# Mutations in a minibinder against a cyanobacterial calcium-binding protein

The target is a calcium-binding protein from Cyanophyceae.

Target sequence: MAKFHGTTKADYLLGSSSNDIIYGYQGSDTLVGEAGDDILYGGGGDDYLDGGAGNDMLRGGTGNDTLFGGAGNDTLLGGTGNDYLIGFAGNNHLKGGQGNDTLESGIGNDTLTGGAGADIFILNNPSAYAMIQDFNGRQGDMIVASYMGFYNGTFTYNSSSGALLYNEVINQQVVERQVAQLQPGTMFDVETQLMFW

Starting binder: DPFSKEQEDEMEKIFIELAKKMEKEGKDLRDEDVLHELGYEFIKKVILEMFGGKVSVEEYKGIKFLLFKFKPQLKEELARQ

The two are predicted to dock like this:
């Protein structure tokens, strides 16, 4: 396990193939963990964090941060500011924190918590599943379906169960998949609170 | 989208170069997991190299949209082989 320390200025910090801890401190930093189970701290400033391969822990800190989990089961914490959190592959935990955050699930079963502010939850693949812990339309939260995966069907939402379902016609038969789970009883309006990107 | 034609052409070049690199590494672009990896490598490279590690919501949306256009074109080309 190696430790890497930035300065109070913009730094580029590249980890090793082992388990690393990387501290960006102040400044708009780029932190890359590479292989291994890494811990990345952005600190202050607008930071770019890439966990790489392995089961990584990424903390953006303050500022408007961009966090890529990579392969493996990662934990991404945006902190304060308007952050972008991308799980990529594996079963990831994404927490936006304070501010207007964008949380993108990837392949696998991800858990997403927007936190305070108007947050965007992006779904990429009808074969994957996102647990959205705290959707709140009154705070301006939105769900976004990616055109790459959601081009041939329609969504329905069951408010009592919290289930968001995607239905498509394949070979003249309806195929129904649950693509997200909100807290049971959550108010969510597919017509006004789901968009396509 | 919010991008000029020159920006879109550069992004397409990045996508093609990443695809060729993956083939040289022995990865099968017909594999959906490999194609998904290509998509995320594309997004990372565009954000870091073209936008200095920062994008607006509209720029990120535009990058995702272009990836949506580039992937089917690649799949069609691979199907002819």
């Amino acid at each position: 396990m190696a430790k890497f320390h930035g300065t109070t200025k913009a730094d580029y910090l590249l980890g090793s193939s082992s388990n690393d801890i990387i501290y960006g401190y102040q400044g708009s930093d780029t932190l890359v963990g590479e292989a291994g189970d890494d811990i990345l701290y952005g600190g202050g400033g607008d930071d770019y964090l890439d966990g790489g391969a392995g089961n990584d822990m990424l903390r953006g800190g303050t500022g408007n941060d961009t966090l890529f989990g990579g392969a493996g089961n990662d934990t991404l914490l945006g902190g304060t500011g308007n952050d972008y959190l991308i799980g990529f592959a594996g079963n990831n935990h994404l927490k936006g924190g304070q501010g207007n955050d964008t949380l993108e699930s990837g392949i696998g079963n991800d858990t997403l918590t927007g936190g305070a502010g108007a947050d965007i939850f992006i779904l990429n693949n009808p074969s994957a599943y996102a647990m959205i812990q705290d959707f709140n339309g009154r705070q301006g939260d939105m769900i976004v379906a990616s055109y790459m995966g959601f081009y041939n069907g329609t969504f329905t939402y069951n408010s009592s169960s919290g289930a968001l379902l995607y239905n498509e016609v394949i070979n003249q038969q309806v195929v129904e998949r649950q693509v997200a789970q909100l807290q049971p009883g959550t108010m969510f309006d597919v017509e006004t609170q789901l968009m396509f990107w | 989208d919010p991008f000029s034609k020159e920006q879109e052409d550069e992004m397409e070049k990045i996508f093609i170069e990443l695809a060729k690199k993956m083939e040289k590494e022995g990865k099968d672009l017909r594999d959906e997991d490999v194609l998904h990896e290509l998509g995320y490598e594309f997004i990372k490279k565009v954000i870091l190299e073209m936008f200095g590690g920062k994008v607006s919501v509209e720029e990120y949306k535009g990058i995702k949209f272009l990836l949506f256009k580039f992937k089917p074109q690649l799949k069609e080309e691979l199907a002819r082989q």

Every structure and outcome here comes from a model's prediction, not from an experiment.

## V57L/F65I

Q: Would V57L/F65I hurt how the starting binder sticks to the target?

A: No, it is predicted to help. Binder L57 keeps valine's backbone hydrogen bond to target Y84 and contact with W197, and also reaches I120. Binder F65 only grazes target Y147, whereas I65 rests against W197. Better hydrophobic packing is the likely reason, though neither mutation is tested alone. This variant becomes the parent sequence.

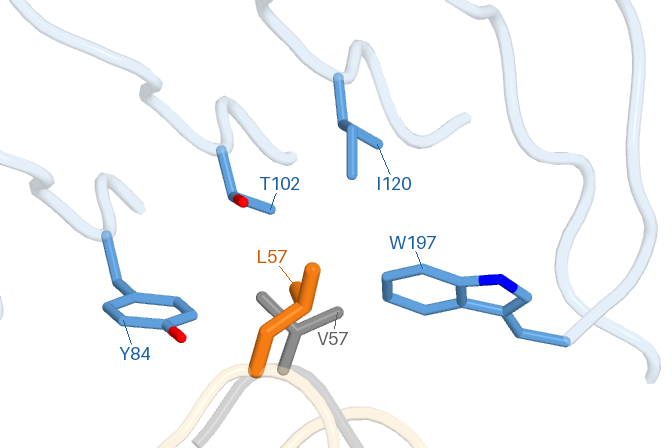
V57L, with the old side chain gray, the new one orange, and target Y84, T102, I120 and W197 blue. The close-ups each come from a single predicted structure, whose polar contacts are dashed; the discussion ignores those that don't recur across predictions.

## F68N

Q: Should the F68N variant bind worse than the parent sequence?

A: No, it is expected to bind better. Binder position 68 trades packing against target Y147 and M148 for hydrogen bonds to S146 and the W197 backbone, suggesting that a small amide suits this spot. Binder P72 and K75 also settle against target M148, while binder K64 loses its hydrogen bond to target N124. F68N is carried forward.

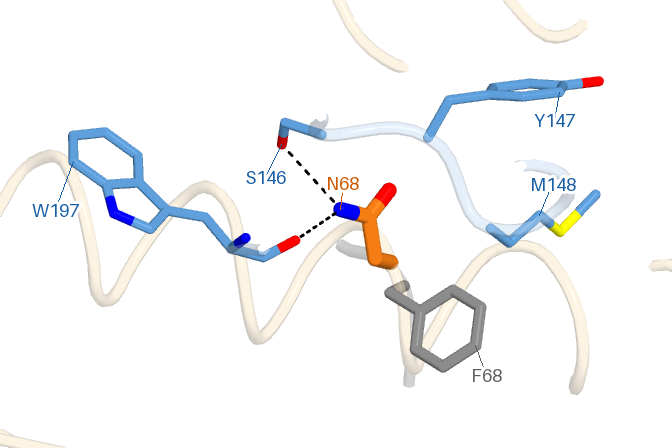
F68N beside target S146, Y147, M148 and W197.

## K44R/K75N

Q: What happens to binding when the binder carries K44R/K75N?

A: Predicted binding deteriorates. Binder R44 keeps lysine's salt bridge to target D50 and packing against F68, adding a backbone hydrogen bond to Y48. However, binder position 75 leaves target M148, and binder H36 loses its hydrogen bond to the target F88 backbone. Either mutation could be responsible, and neither is kept.

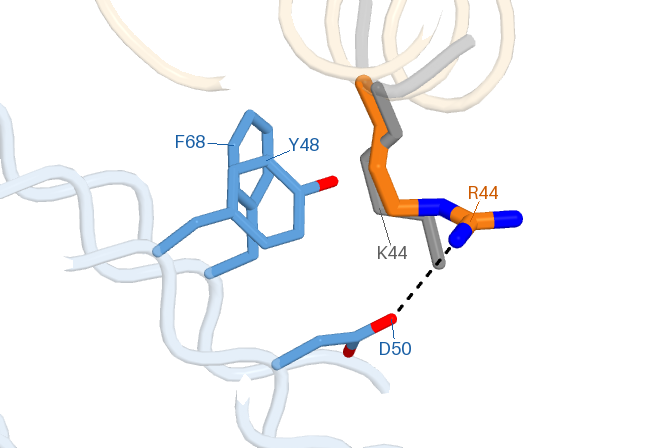
K44R beside target Y48, D50 and F68.

## L35G/Y40Q

Q: What is the net effect of L35G/Y40Q on binding?

A: A large predicted loss. Binder Y40 lies across target F68, G70, I86 and F88 and hydrogen-bonds to the G70 backbone; glutamine retains only F88. Binder L35 merely brushes target M148, but glycine loses even that and may destabilize the helix. Binder H36 also leaves target F88. The missing ring plausibly matters, though its share is unknown. The parent sequence stays.

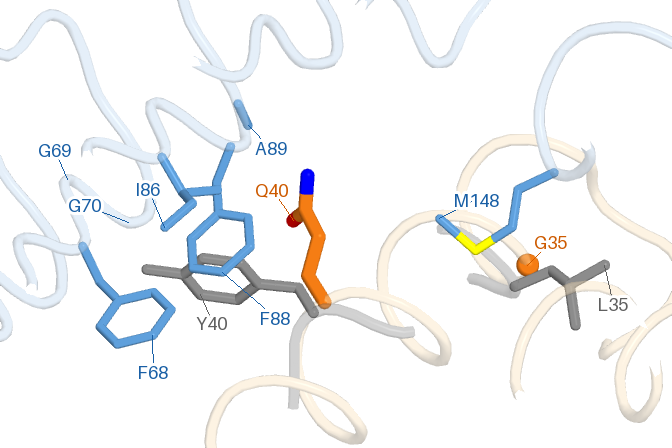
L35G/Y40Q with target F68, G70, I86, F88 and M148.

## E37D

Q: True or false: the E37D variant binds less tightly than the parent sequence.

A: True, as modelled. Both acidic side chains touch target F88, although aspartate is one carbon shorter. Binder K54 gains a hydrogen bond to target S28, and binder K75 leaves target M148. These small shifts do not clearly explain the loss. E37 is retained.

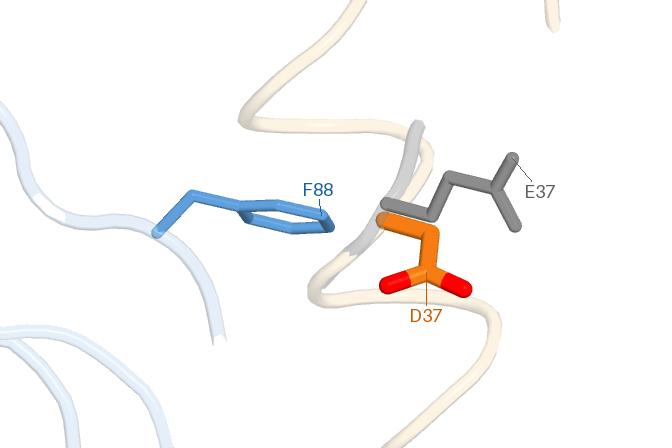
E37D beside target F88.

## I43P/I47Y/V55M

Q: Is I43P/I47Y/V55M a gain or a loss for binding?

A: A large loss, by prediction. In the parent sequence, I43 and I47 meet target F68 and Y48 respectively, and binder V55 skims target Y84. The variant cannot be placed reliably on the target, so its contacts are unknown. Proline may disrupt the binder's second helix, but the three effects cannot be separated. All are dropped.

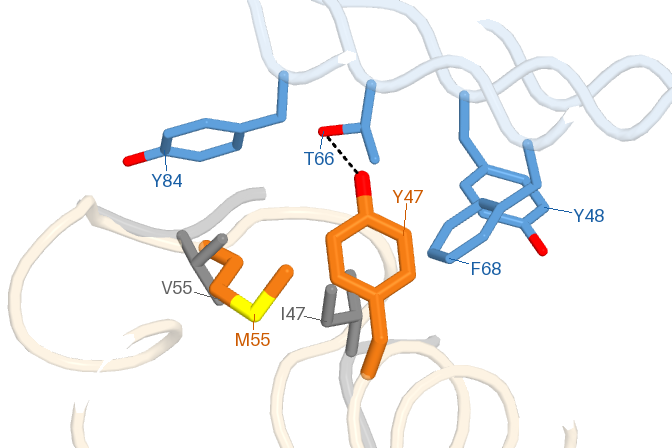
I47Y/V55M with target Y48, T66, F68 and Y84.

## D33Y/I65Y

Q: Would D33Y/I65Y hurt the binder's hold on the target?

A: No, the prediction shows no real effect. Binder D33 hardly reaches target I107, while Y33 lies against both A89 and I107. Meanwhile, binder position 65 loses target W197, and binder P72 and K75 lose target M148. The gains and losses may cancel. The parent sequence is unchanged.

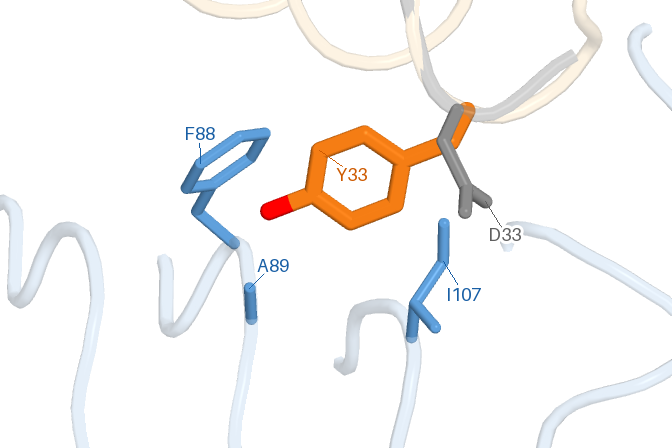
D33Y beside target F88, A89 and I107.

## H36I/E37Q/L48F

Q: Should H36I/E37Q/L48F bind worse than the parent sequence?

A: Yes, it is predicted to bind worse. Binder positions 36 and 37 both leave target F88, and isoleucine cannot replace histidine's side-chain hydrogen bond. Binder Y40 shifts from target F68 and G70 toward E104 and G106. New contacts from binder I36 to target N125 and binder F48 to target T30 apparently do not compensate. The variant is set aside.

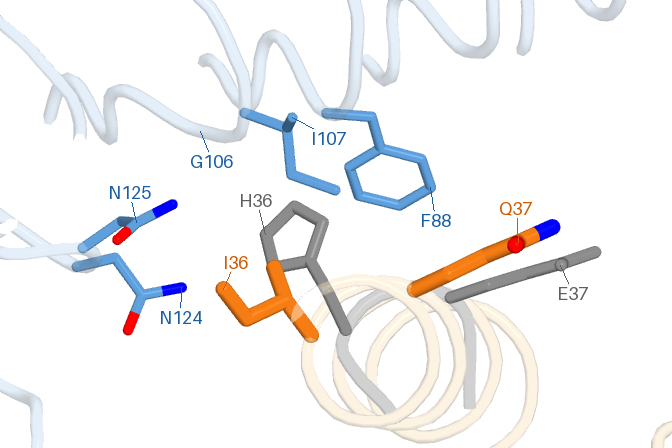
H36I/E37Q with target F88, G106, I107, N124 and N125.

## K44L

Q: What happens to binding when the binder carries K44L?

A: Modelled binding deteriorates sharply, and no reliable bound arrangement emerges. Binder K44 lies against target F68 and forms a salt bridge with D50. Leucine is hydrophobic but has no charge to offer the aspartate, which probably accounts for the loss. K44 stays.

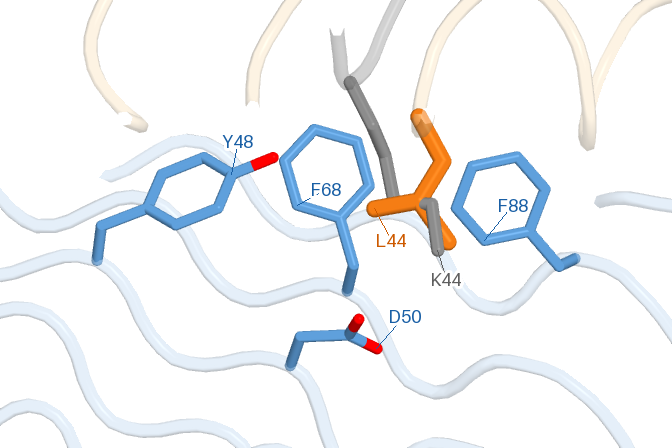
K44L with target Y48, D50, F68 and F88.

## K64E/N68M

Q: What is the net effect of adding K64E/N68M to the parent sequence?

A: A large loss in computed binding. Binder K64 forms a salt bridge with target E104, whereas E64 puts two negative charges close together. Binder M68 touches target Y147 and M148 but gives up asparagine's hydrogen bonds to S146 and W197. Repulsion and lost polar pairing could both contribute. Neither mutation is kept.

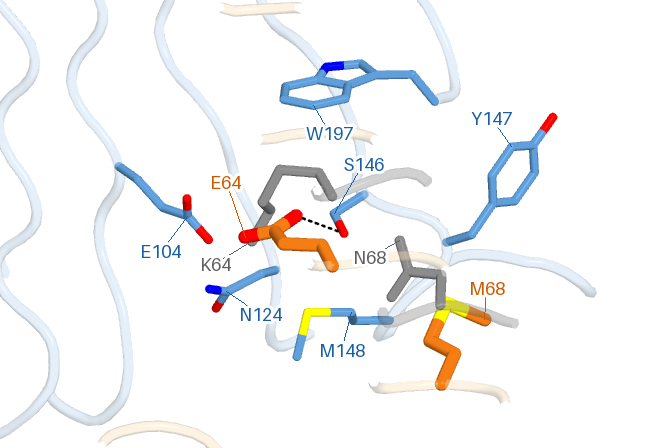
K64E/N68M with target E104, S146, Y147, M148 and W197.

## H36M/E49L/L57V

Q: True or false: H36M/E49L/L57V binds less tightly than the parent sequence.

A: True, according to the prediction. Binder M36 keeps target I107 and adds N125, but loses histidine's packing and hydrogen bond at F88. The shorter binder V57 no longer reaches target I120. Binder position 49 has no lasting target contact either way, so the other two mutations seem likelier causes. The parent sequence stands.

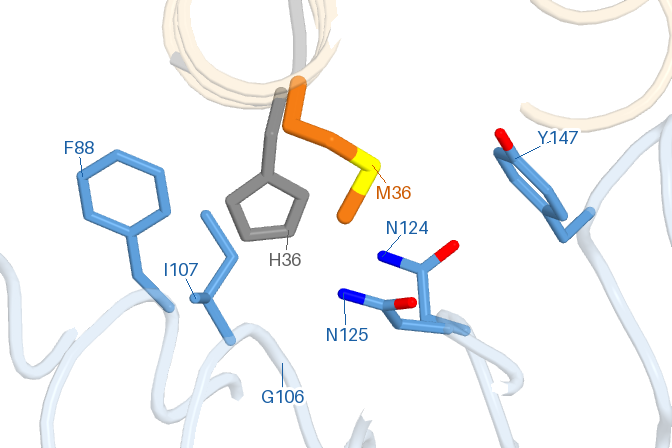
H36M beside target F88, I107, N125 and Y147.

## H36M/L57V/I65M

Q: Would you call H36M/L57V/I65M a gain or a loss?

A: A predicted loss. Binder M36 again lacks the target F88 contacts, and binder V57 keeps only its backbone hydrogen bond to target Y84. Binder M65 touches target W197, as isoleucine does. Suspicion falls on the recurring H36M/L57V pair, without singling out either mutation. Nothing is carried forward.

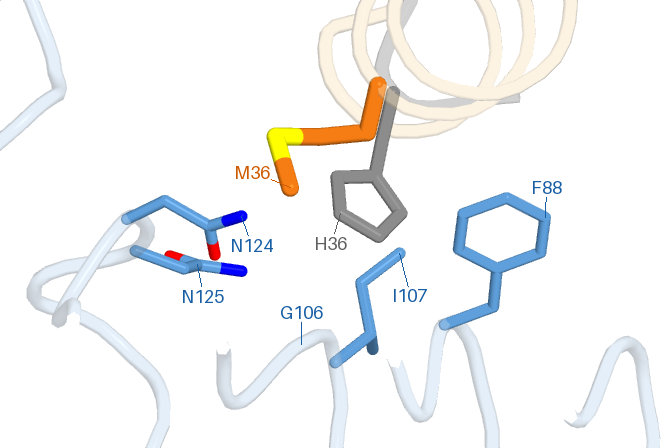
H36M beside target F88, G106, I107, N124 and N125.

## Y60F

Q: Would Y60F hurt how the binder sticks?

A: No, binding is expected to stay about level. Removing the hydroxyl costs a hydrogen bond to target E104, but the ring stays on target Y84 and I86 and adds T102 and W197. The hydroxyl is perhaps dispensable, or the added packing offsets it. Y60 remains.

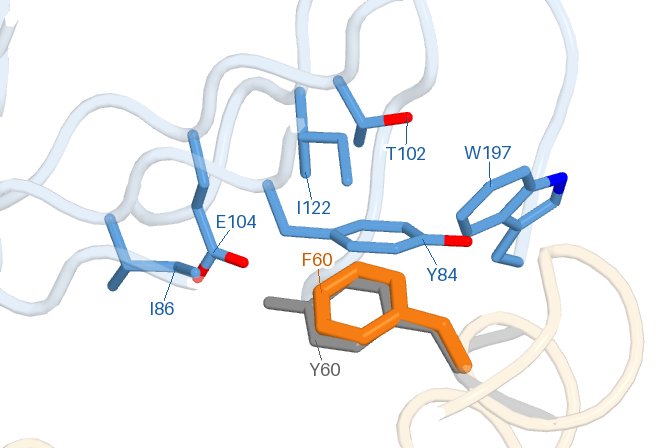
Y60F with target Y84, I86, T102, E104 and W197.

## K44N

Q: Should the K44N variant bind worse than the parent sequence?

A: Yes, far worse in the prediction. Binder N44 still touches target F68 and hydrogen-bonds to Y48 and D50, but the salt bridge is gone. Binder Y40 and H36 also lose their hydrogen bonds to the target backbone. Together with K44L, this suggests that the position needs lysine's charge, reach or both. K44 is retained.

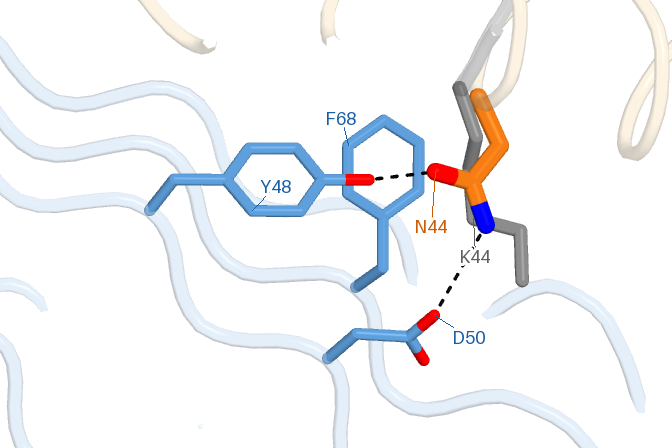
K44N beside target Y48, D50 and F68.

## I43T/S56I/P72R

Q: What happens to binding with I43T/S56I/P72R?

A: Predicted binding improves. Binder T43 touches target F68, as isoleucine does. Binder position 56 loses its backbone hydrogen bond to target Y84, and binder R72 only grazes target M148 and Y151, where proline rests against M148. These contacts do not explain the gain; removing a proline may steady the third helix, but that is not tested alone. All three mutations are kept.

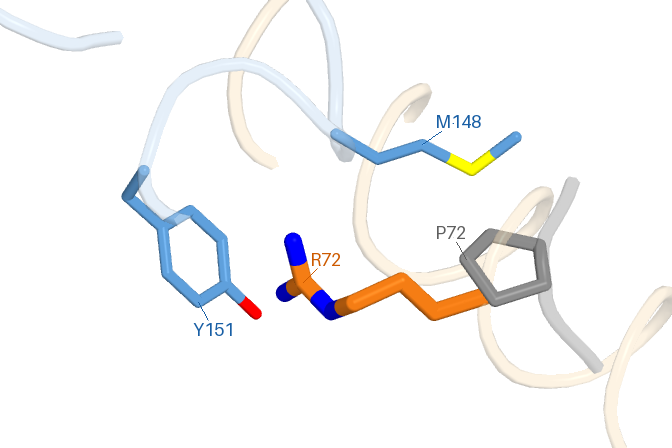
P72R beside target M148 and Y151.

## What this target wants from a binder

The best design carries I43T/S56I/V57L/F65I/F68N/P72R and is predicted to bind far better than the start, with a confidently modelled interface.

Final binder: DPFSKEQEDEMEKIFIELAKKMEKEGKDLRDEDVLHELGYEFTKKVILEMFGGKVILEEYKGIKILLNKFKRQLKEELARQ

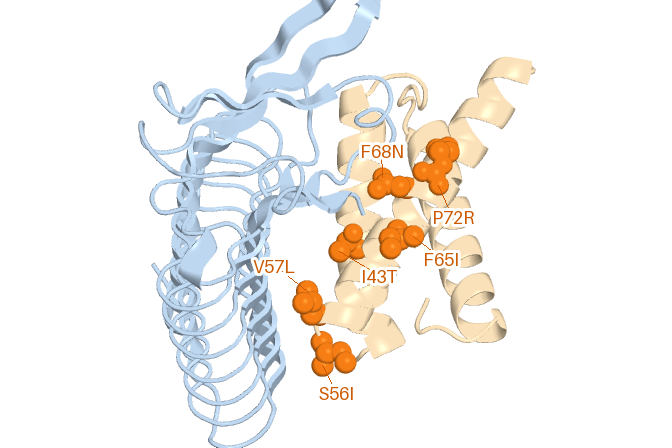
The final complex, with the target pale blue, the binder pale orange and side chains that differ from the start as orange spheres.

The predictions favor hydrophobic packing across the target's exposed aromatic residues, supported by two salt bridges: binder K44 to target D50, and binder K64 to target E104.

On the binder's second helix, they favor H36 and E37 against target F88, and a broad ring at binder 40 spanning target F68, I86 and F88. On the third, they favor leucine at 57 reaching target I120, tyrosine or phenylalanine at binder 60 over target Y84, and binder I65 against target W197. At binder 68, hydrogen-bonding asparagine is preferred to phenylalanine. The preferences at 36, 40, 57, 64 and 65 rest on combined mutations and are less certain.

In the binder, the predictions argue against shorter, neutral side chains at 44 and aspartate at 37. More tentatively, they disfavor negative charge at 64, nonpolar replacements for H36, and proline or glycine within the contacting helices.